# Reshaping a nanobody against an EthD domain protein

Our target was an EthD domain-containing protein from Chloroflexota. The site combined a helical stretch, carrying both charged and nonpolar side chains, with neighbouring strands and loops.

The target sequence: MQKLVFVLQLRDDMGREEALRYWREAHGPIACKLPGLKKYVQDHATAALEGDLQFGGVAELWFDSREALESALASPEWRATLADVPNFAVLERSWGALVDEVAVV

The starting nanobody: QVQLQESGGGLVQAGGSLRLSCAASGSISSIIEMGWYRQAPGKEREFVAAIFPFNITYYADSVKGRFTISRDNAKNTVYLQMNSLKPEDTAVYYCAVFTIYNTVDPYWGQGTQVTVSS

Structure prediction before any mutation:
């Protein structure tokens, strides 16, 4: 399995509930069209353990192989997914990584 | 609208290196992908390399390990460092930019010729 993780910053000019609803209901179906996508999870941040919440949430996307992941990155569906992000989040204040998922338990 | 200006092409011997540049101007805040394609005479334009937000990069198999794409966000410029060049790398190289409004058809530069001699 290959995995992408994105930490998203929500737009300052939207209410938090509105931005998260857009992410779930409008953006989610767009991202689900990615070729080779096996699992897609949105982690909506609900409370900070200390202080104020510093981000909106985390997107996690799984693919069977590096080849499947690379094909998705080359797809028009990937571009459509990126193009939709500004409707609820801020790309330049968000970050992402390819990760190795290590199950410790 | 996005305007693209490529530079850095030329003639080089096999095994040599070139660095291509593409500066983007205009409506640059909407850019979601910058990349390079190439077209040899009589062939269709083919993908070479792309850079996405968060510095995620992707390469065609034929150039992996030899070419490196990078971006200077302050200058809105993408670079293609081409090492270990081969005669089969000879082509016109085009800068391509996708935006939130142009997710299927990119904006294209005018192209810059790269010629690799044996």
């Amino acid at each position: 399995m290959q995995k992408l993780v994105f930490v998203l910053q929500l737009r300052d000019d939207m209410g938090r509930e509105e931005a998260l609803r857009y992410w779930r209901e409008a953006h989610g179906p767009i991202a689900c069209k990615l070729p080779g996508l096996k699992k897609y999870v949105q982690d909506h941040a609900t409370a900070a353990l200390e202080g104020d919440l510093q981000f909106g949430g985390v997107a996690e996307l799984w693919f069977d192989s590096r080849e499947a992941l690379e094909s998705a990155l080359a797809s028009p569906e990937w571009r459509a997914t990126l193009a939709d992000v500004p409707n609820f989040a801020v790309l330049e204040r968000s970050w992402g990584a390819l990760v190795d998922e290590v199950a410790v338990v | 609208q996005v305007q693209l200006q490529e530079s850095g092409g030329g003639l080089v011997q096999a095994g040599g290196s070139l660095r291509l540049s593409c500066a983007a101007s205009g409506s640059i805040s909407s850019i979601i992908e910058m990349g390079w394609y190439r077209q040899a005479p009589g062939k269709e334009r083919e993908f070479v390399a792309a850079i996405f937000p968060f510095n995620i990069t992707y390469y065609a198999d034929s150039v992996k390990g030899r070419f490196t794409i990078s971006r200077d966000n302050a200058k809105n410029t993408v670079y293609l460092q081409m090492n270990s060049l081969k005669p089969e790398d000879t082509a016109v190289y085009y800068c391509a930019v996708f935006t939130i409004y142009n997710t299927v058809d990119p904006y294209w530069g005018q192209g810059t010729q790269v010629t690799v001699s044996s």

Every structure and binding effect here was predicted by computer, and none was measured. Numbering runs sequentially along each chain, not by an antibody scheme.

In the starting model, the binder's CDR1 and CDR3 gathered around target R79, L82 and A83, while CDR2 reached from the helices to the strands. Salt bridges joined binder E33 to target R79, and binder framework residue K64 to target E70. Each variant was made from, and compared with, the best design so far, which we'll call the parent.

## I32Y, F98G and I100V

Introducing I32Y in CDR1, with F98G and I100V in CDR3, gave a decline in predicted binding. The original side chains had together covered target R79, L82 and A83. The variant could not be placed reliably, and no single change could be blamed.

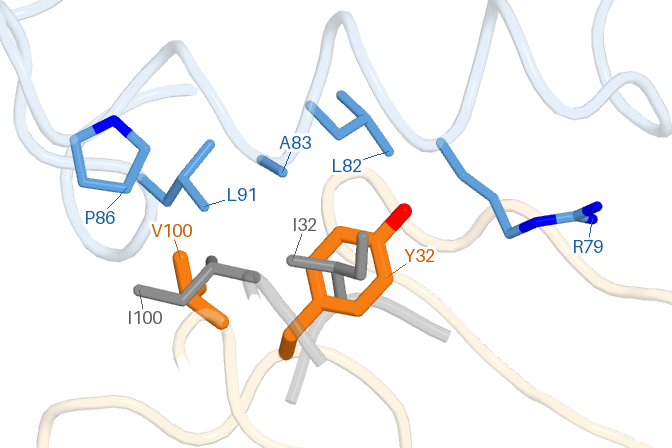
I32Y and I100V near target R79, L82 and A83, with old side chains gray, new ones orange and target residues blue. Here and below, any dashes link polar atoms that lie close in one sampled model; the text goes by what most predictions agree on, which may be fewer bonds.

## F52Y, Y58S and I100F

The F52Y, Y58S, I100F variant was a weaker predicted binder than the parent. In CDR2, F52 had rested against target L73 and W78, and Y58 against E70 and A74; binder I100 had met target A83. The new arrangement was too uncertain to interpret.

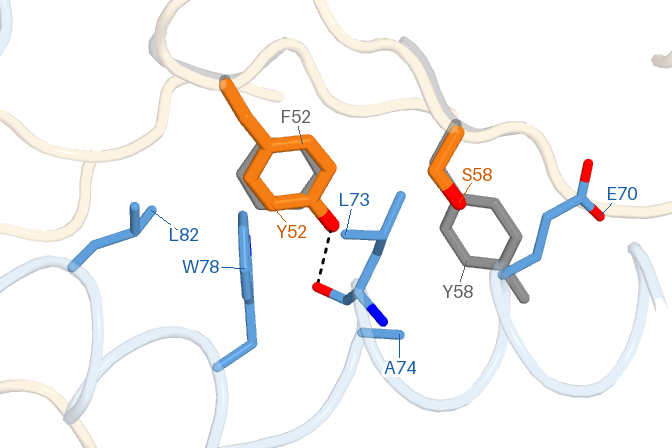
F52Y and Y58S beside target E70, L73, A74 and W78.

## I56R, Y58L and T103I

The I56R, Y58L, T103I mutant was expected to bind less avidly. These changes altered the binder residues facing target F6, the E70 and A74 patch, and R79, respectively. No dependable complex emerged to show which mattered.

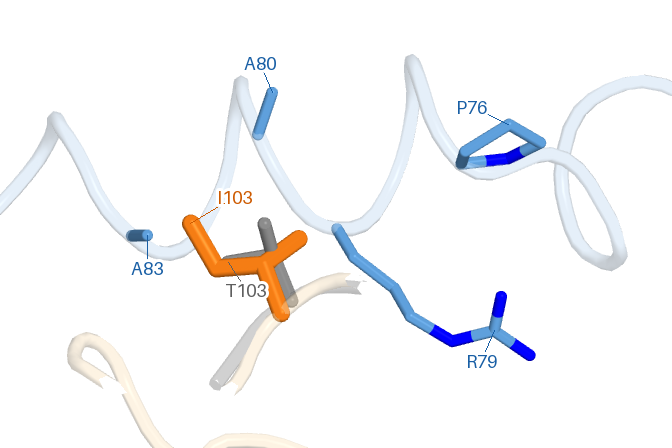
T103I, overlaid on the parent's pose, near target P76, R79, A80 and A83.

## I32T

For I32T alone, the affinity prediction was a decline. Isoleucine had nestled against target R79, L82 and A83. Threonine is also branched but smaller and more polar, so lost nonpolar contact was a plausible cause, though the variant's placement remained unresolved.

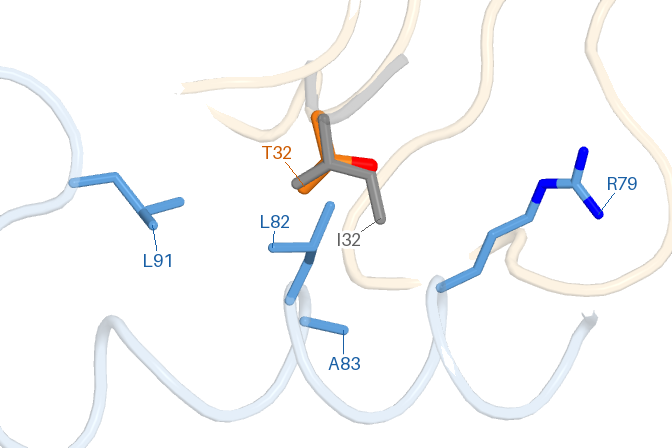
I32T beside target R79, L82 and A83.

## I56L

Introducing I56L in CDR2 brought an improvement in predicted binding. Isoleucine had touched only target F6, whereas leucine also reached L4, L73 and W78. Moving the side chain's branch outward apparently suited this hydrophobic patch. This variant became the parent.

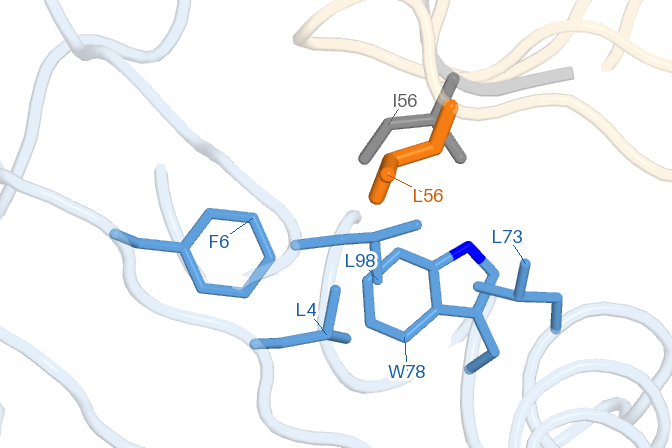
I56L among target L4, F6, L73 and W78.

## F52Q

The F52Q variant was a stronger binder than its parent in the calculations. Where phenylalanine had simply leaned on target L73 and W78, glutamine hydrogen-bonded to the L73 backbone and to W78, and touched L82. Elsewhere, binder Y58 reached target L73, while binder T103 gained a backbone hydrogen bond to R79 and contact with A80.

So a greasy-looking patch offered polar partners, and satisfying them probably helped. F52Q was carried forward with I56L.

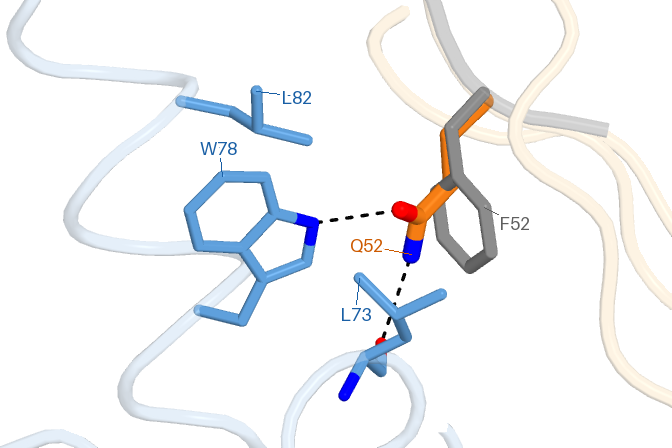
F52Q beside target L73, W78 and L82.

## I32N

The I32N mutant was predicted to hold the target less tightly. Asparagine kept contact with target L82 and A83 and traded packing against R79 for a hydrogen bond to its backbone. Binder P53 gained target L91, but binder L56 lost L73 and binder T103 lost its bond to R79. The new hydrogen bond apparently did not repay those losses.

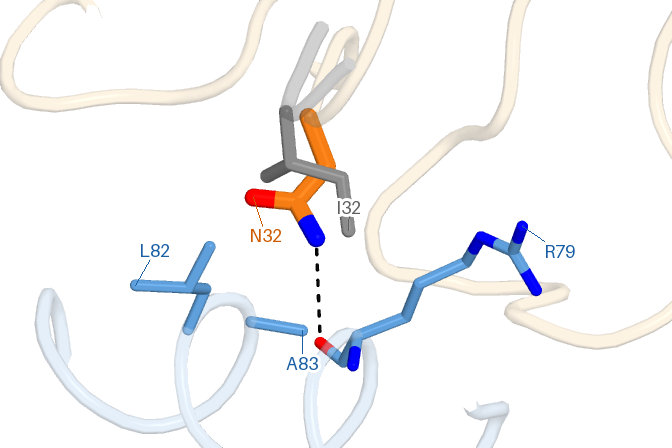
I32N beside target R79, L82 and A83.

## I32F

With I32F, computed affinity fell far below the parent's. The ring still met target R79 and L82 but missed A83. Although binder Y58 gained a hydrogen bond to R79, binder T103 lost both its bond there and its contact with A80. Hydrophobicity alone seemed insufficient at position 32; shape probably mattered too.

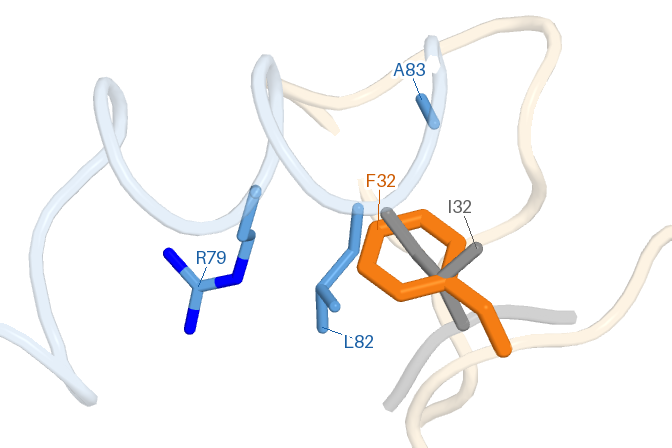
I32F against target R79, L82 and A83.

## Q52R

Introducing Q52R produced a large decline in predicted binding. Longer, positively charged arginine may not have fitted where glutamine bonded to target L73 and W78, but there was no trustworthy model of the complex to check.

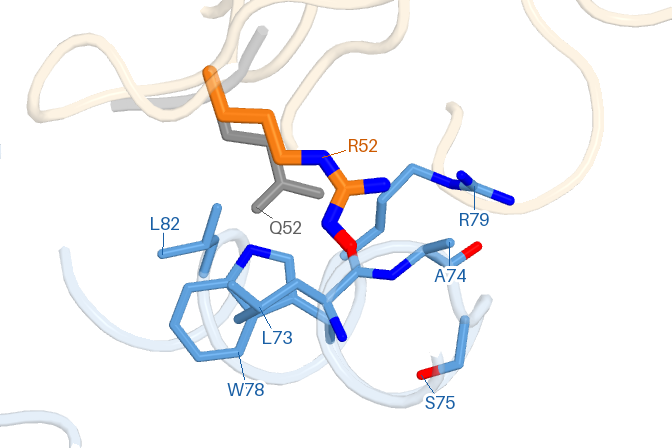
Q52R near target L73, W78, R79 and L82.

## F98E

The F98E variant was modelled as a weaker binder. You might expect glutamate to pair with target R79, yet it only lay against it, as phenylalanine had. Binder T103 also lost its hold on the target's A80 and its hydrogen bond to R79. An aromatic face may have suited this arginine better.

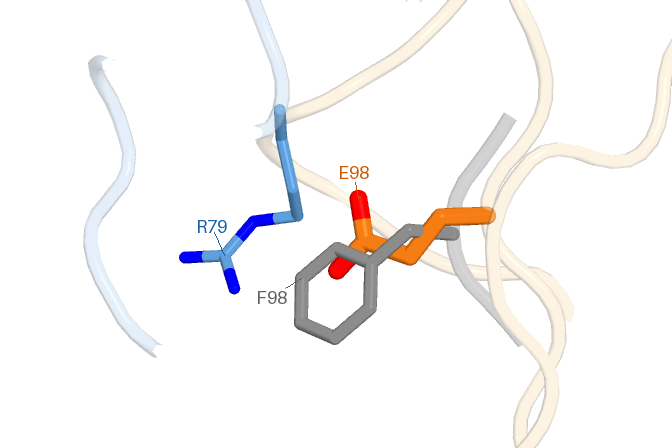
F98E beside target R79.

## Y58F

The Y58F mutant was expected to bind less avidly than the parent. Tyrosine had spanned target E70, L73 and A74; without its hydroxyl, the ring touched only L73, and binder L56 lost contact with that residue. Reduced coverage of the helix was a likely cost.

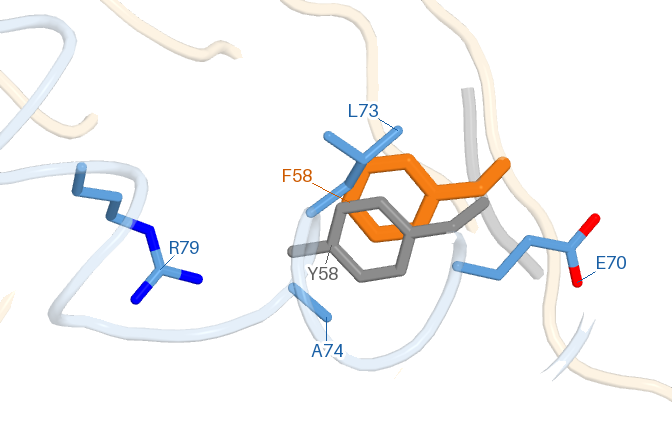
Y58F near target E70, L73 and A74.

## Y58E

The affinity forecast for Y58E was a decline. Glutamate gave up target L73 and A74 and sat close to target E70, where the like charges presumably repelled.

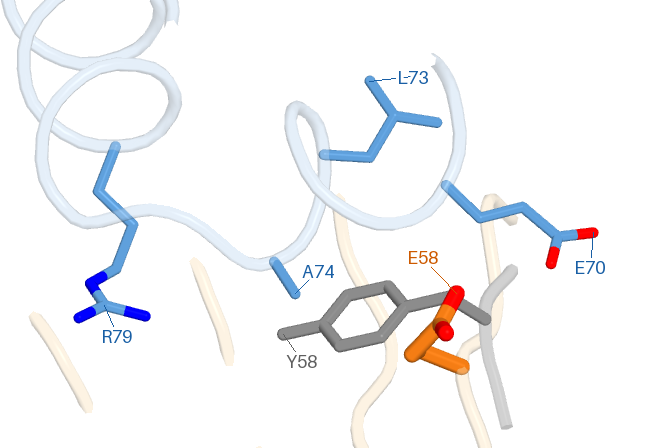
Y58E near target E70, L73 and A74.

## Q52V

Introducing Q52V lowered predicted binding. Valine only grazed target L73 and W78, and binder T103 lost target A80. A short side chain unable to form hydrogen bonds seemed a poor substitute for glutamine's reach and polar tip.

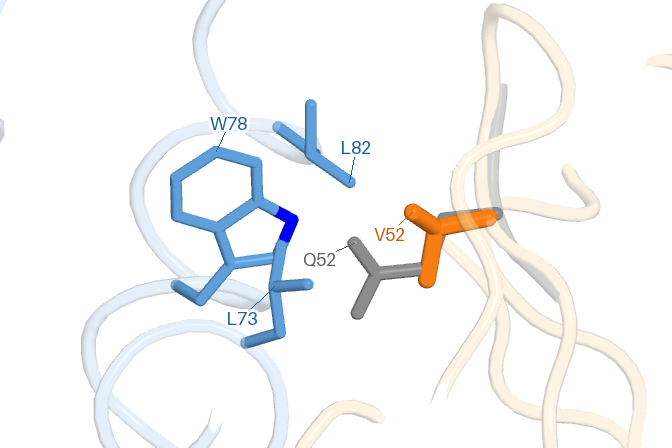
Q52V beside target L73, W78 and L82.

## E33S, L56F and T103S

The E33S, L56F, T103S variant was a far weaker predicted binder. It removed the charge that paired with target R79, enlarged the leucine then lying against target L4, F6, L73 and L98, and trimmed the threonine beside R79 and A80. Losing the salt bridge may have hurt, but the changes were not separated and the binding geometry was uncertain.

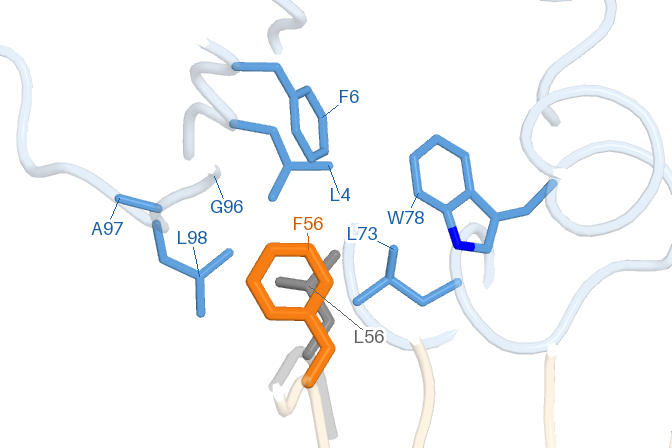
L56F among target L4, F6, L73 and L98.

## L56F, Y58F and T103P

The L56F, Y58F, T103P mutant was predicted to bind less tightly. Binder F56 kept target L4 and F6 but exchanged L73 and L98 for G96 and A97. Binder F58 retained only L73, and P103 preserved the backbone bond to target R79 but lost A80. Each change gave up some helix contact, which may together explain the result.

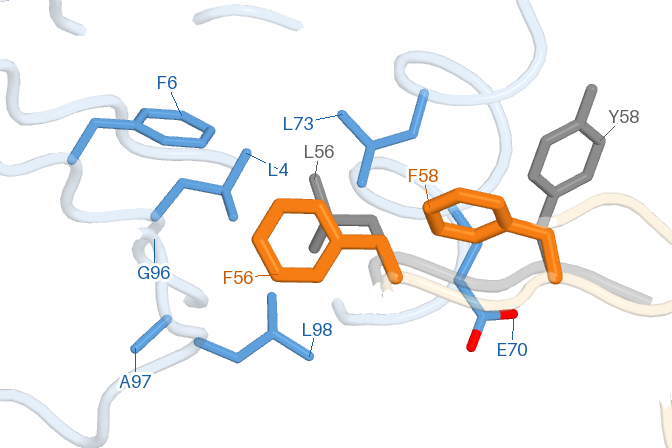
L56F and Y58F near target F6, E70, L73, G96 and A97.

## Y58L, F98Y and T103W

For Y58L, F98Y and T103W together, computed affinity improved on the parent. Leucine preserved contact with target E70, L73 and A74, and binder Y98 stayed against target R79. Tryptophan gave up the backbone hydrogen bond but spread across target R79, A80 and, newly, A83.

That broader surface may have helped, although the credit belonged to the set. All three changes entered the parent.

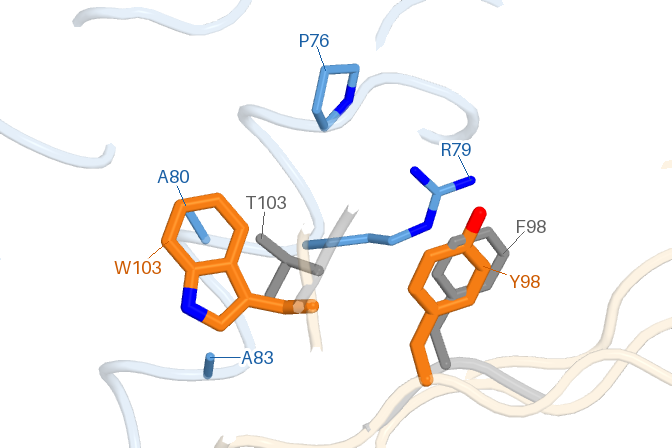
T103W and F98Y near target P76, R79, A80 and A83.

## Q52D, Y98F and W103T

Introducing Q52D with the reversions Y98F and W103T weakened predicted binding. Aspartate kept the hydrogen bond to target W78 and touched L82, but lost the bond to the L73 backbone, plausibly because it lacks glutamine's donor group. Binder F98 still met target R79, while T103 regained its backbone bond and surrendered A83. Neighbouring contacts shifted too, so the cause was not isolated.

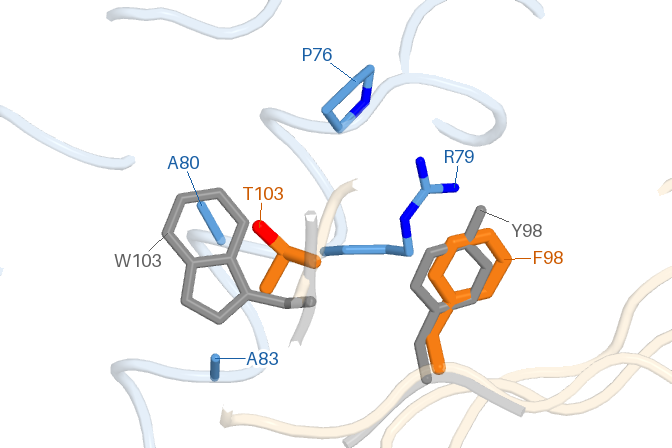
W103T and Y98F near target P76, R79, A80 and A83.

## I32Q

The I32Q variant came out as a weaker binder in the model. Glutamine hydrogen-bonded to the backbone of target L82 and A83 but left R79, and binder L56 lost target L73. As with asparagine, polar bonds seemed not to replace isoleucine's fit.

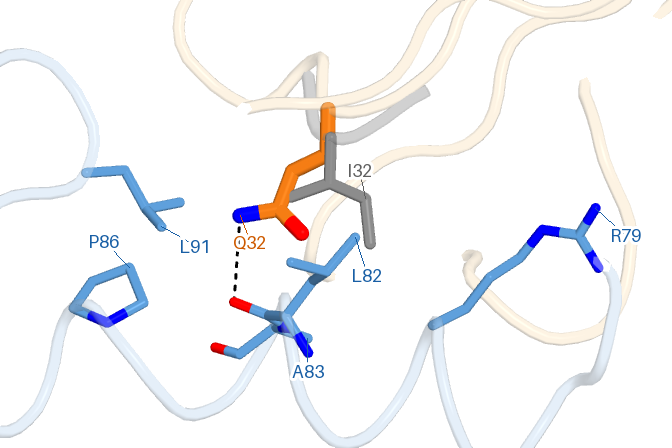
I32Q near target R79, L82 and A83.

## F54M, L56Y and Y98W

The F54M, L56Y, Y98W mutant was expected to bind far less avidly. In CDR2, methionine kept target F6, S94 and W95 but lost L91 and G96. Binder Y56 added target L98 to L73, the only contact leucine made in this parent, and binder W98 remained against R79. Losing the broad F54 ring was a reasonable suspect, though never tested alone.

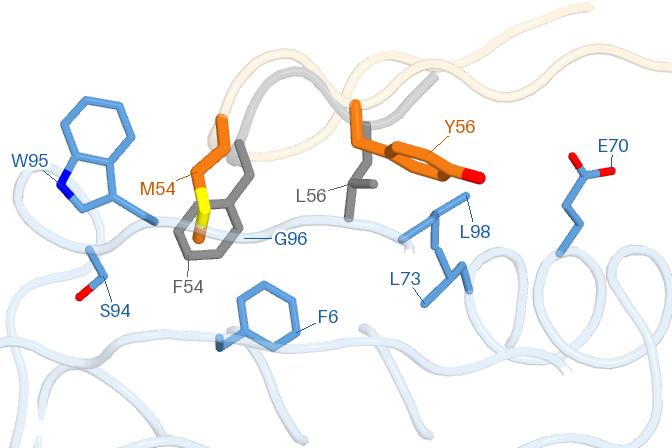
F54M and L56Y near target F6, L73, S94, W95, G96 and L98.

## The design with F52Q, I56L, Y58L, F98Y and T103W

The best design overall combined these five changes and was predicted to bind far better than the starting nanobody, with a confidently modelled interface.

Its sequence: QVQLQESGGGLVQAGGSLRLSCAASGSISSIIEMGWYRQAPGKEREFVAAIQPFNLTLYADSVKGRFTISRDNAKNTVYLQMNSLKPEDTAVYYCAVYTIYNWVDPYWGQGTQVTVSS

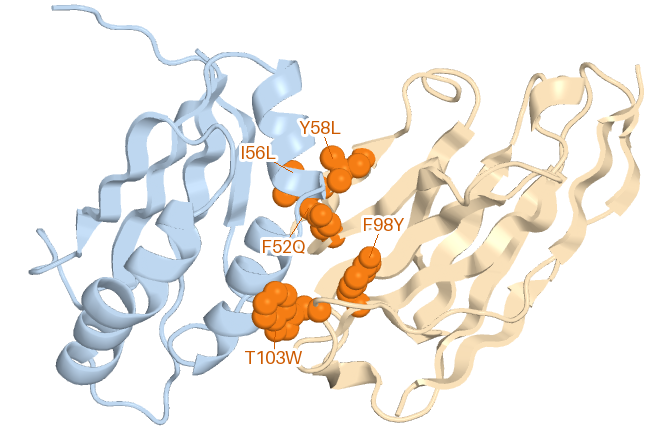
The final complex, with the target pale blue, the binder pale orange and side chains differing from the start as orange spheres.

## What this target wants from a binder

Around target R79 and A83, the predictions favored a compact, branched hydrophobe at binder position 32, where isoleucine beat every replacement tried. Beside it, binder E33 supplied a salt bridge and I100 touched A83. Aromatics at 98 and 103 covered the arginine, with Y98 and W103 favored as a set with L58.

In CDR2, the predictions favored glutamine at 52, bonding to target L73 and W78, leucine at 56, and an uncharged side chain at 58 that spanned target E70, L73 and A74. The best design also kept binder P53 against L82, the F54 ring across the strands and loops, and framework K64 paired with E70, although none of these was tested individually.

The models argued against polar or aromatic replacements at 32, arginine or valine at 52, phenylalanine at 58, and glutamate at 58 or 98. Aromatics at 56 appeared only in losing combinations. Overall, they favored close coverage of the helical surface, with side-chain hydrogen bonding at position 52 and nonpolar fit at position 32.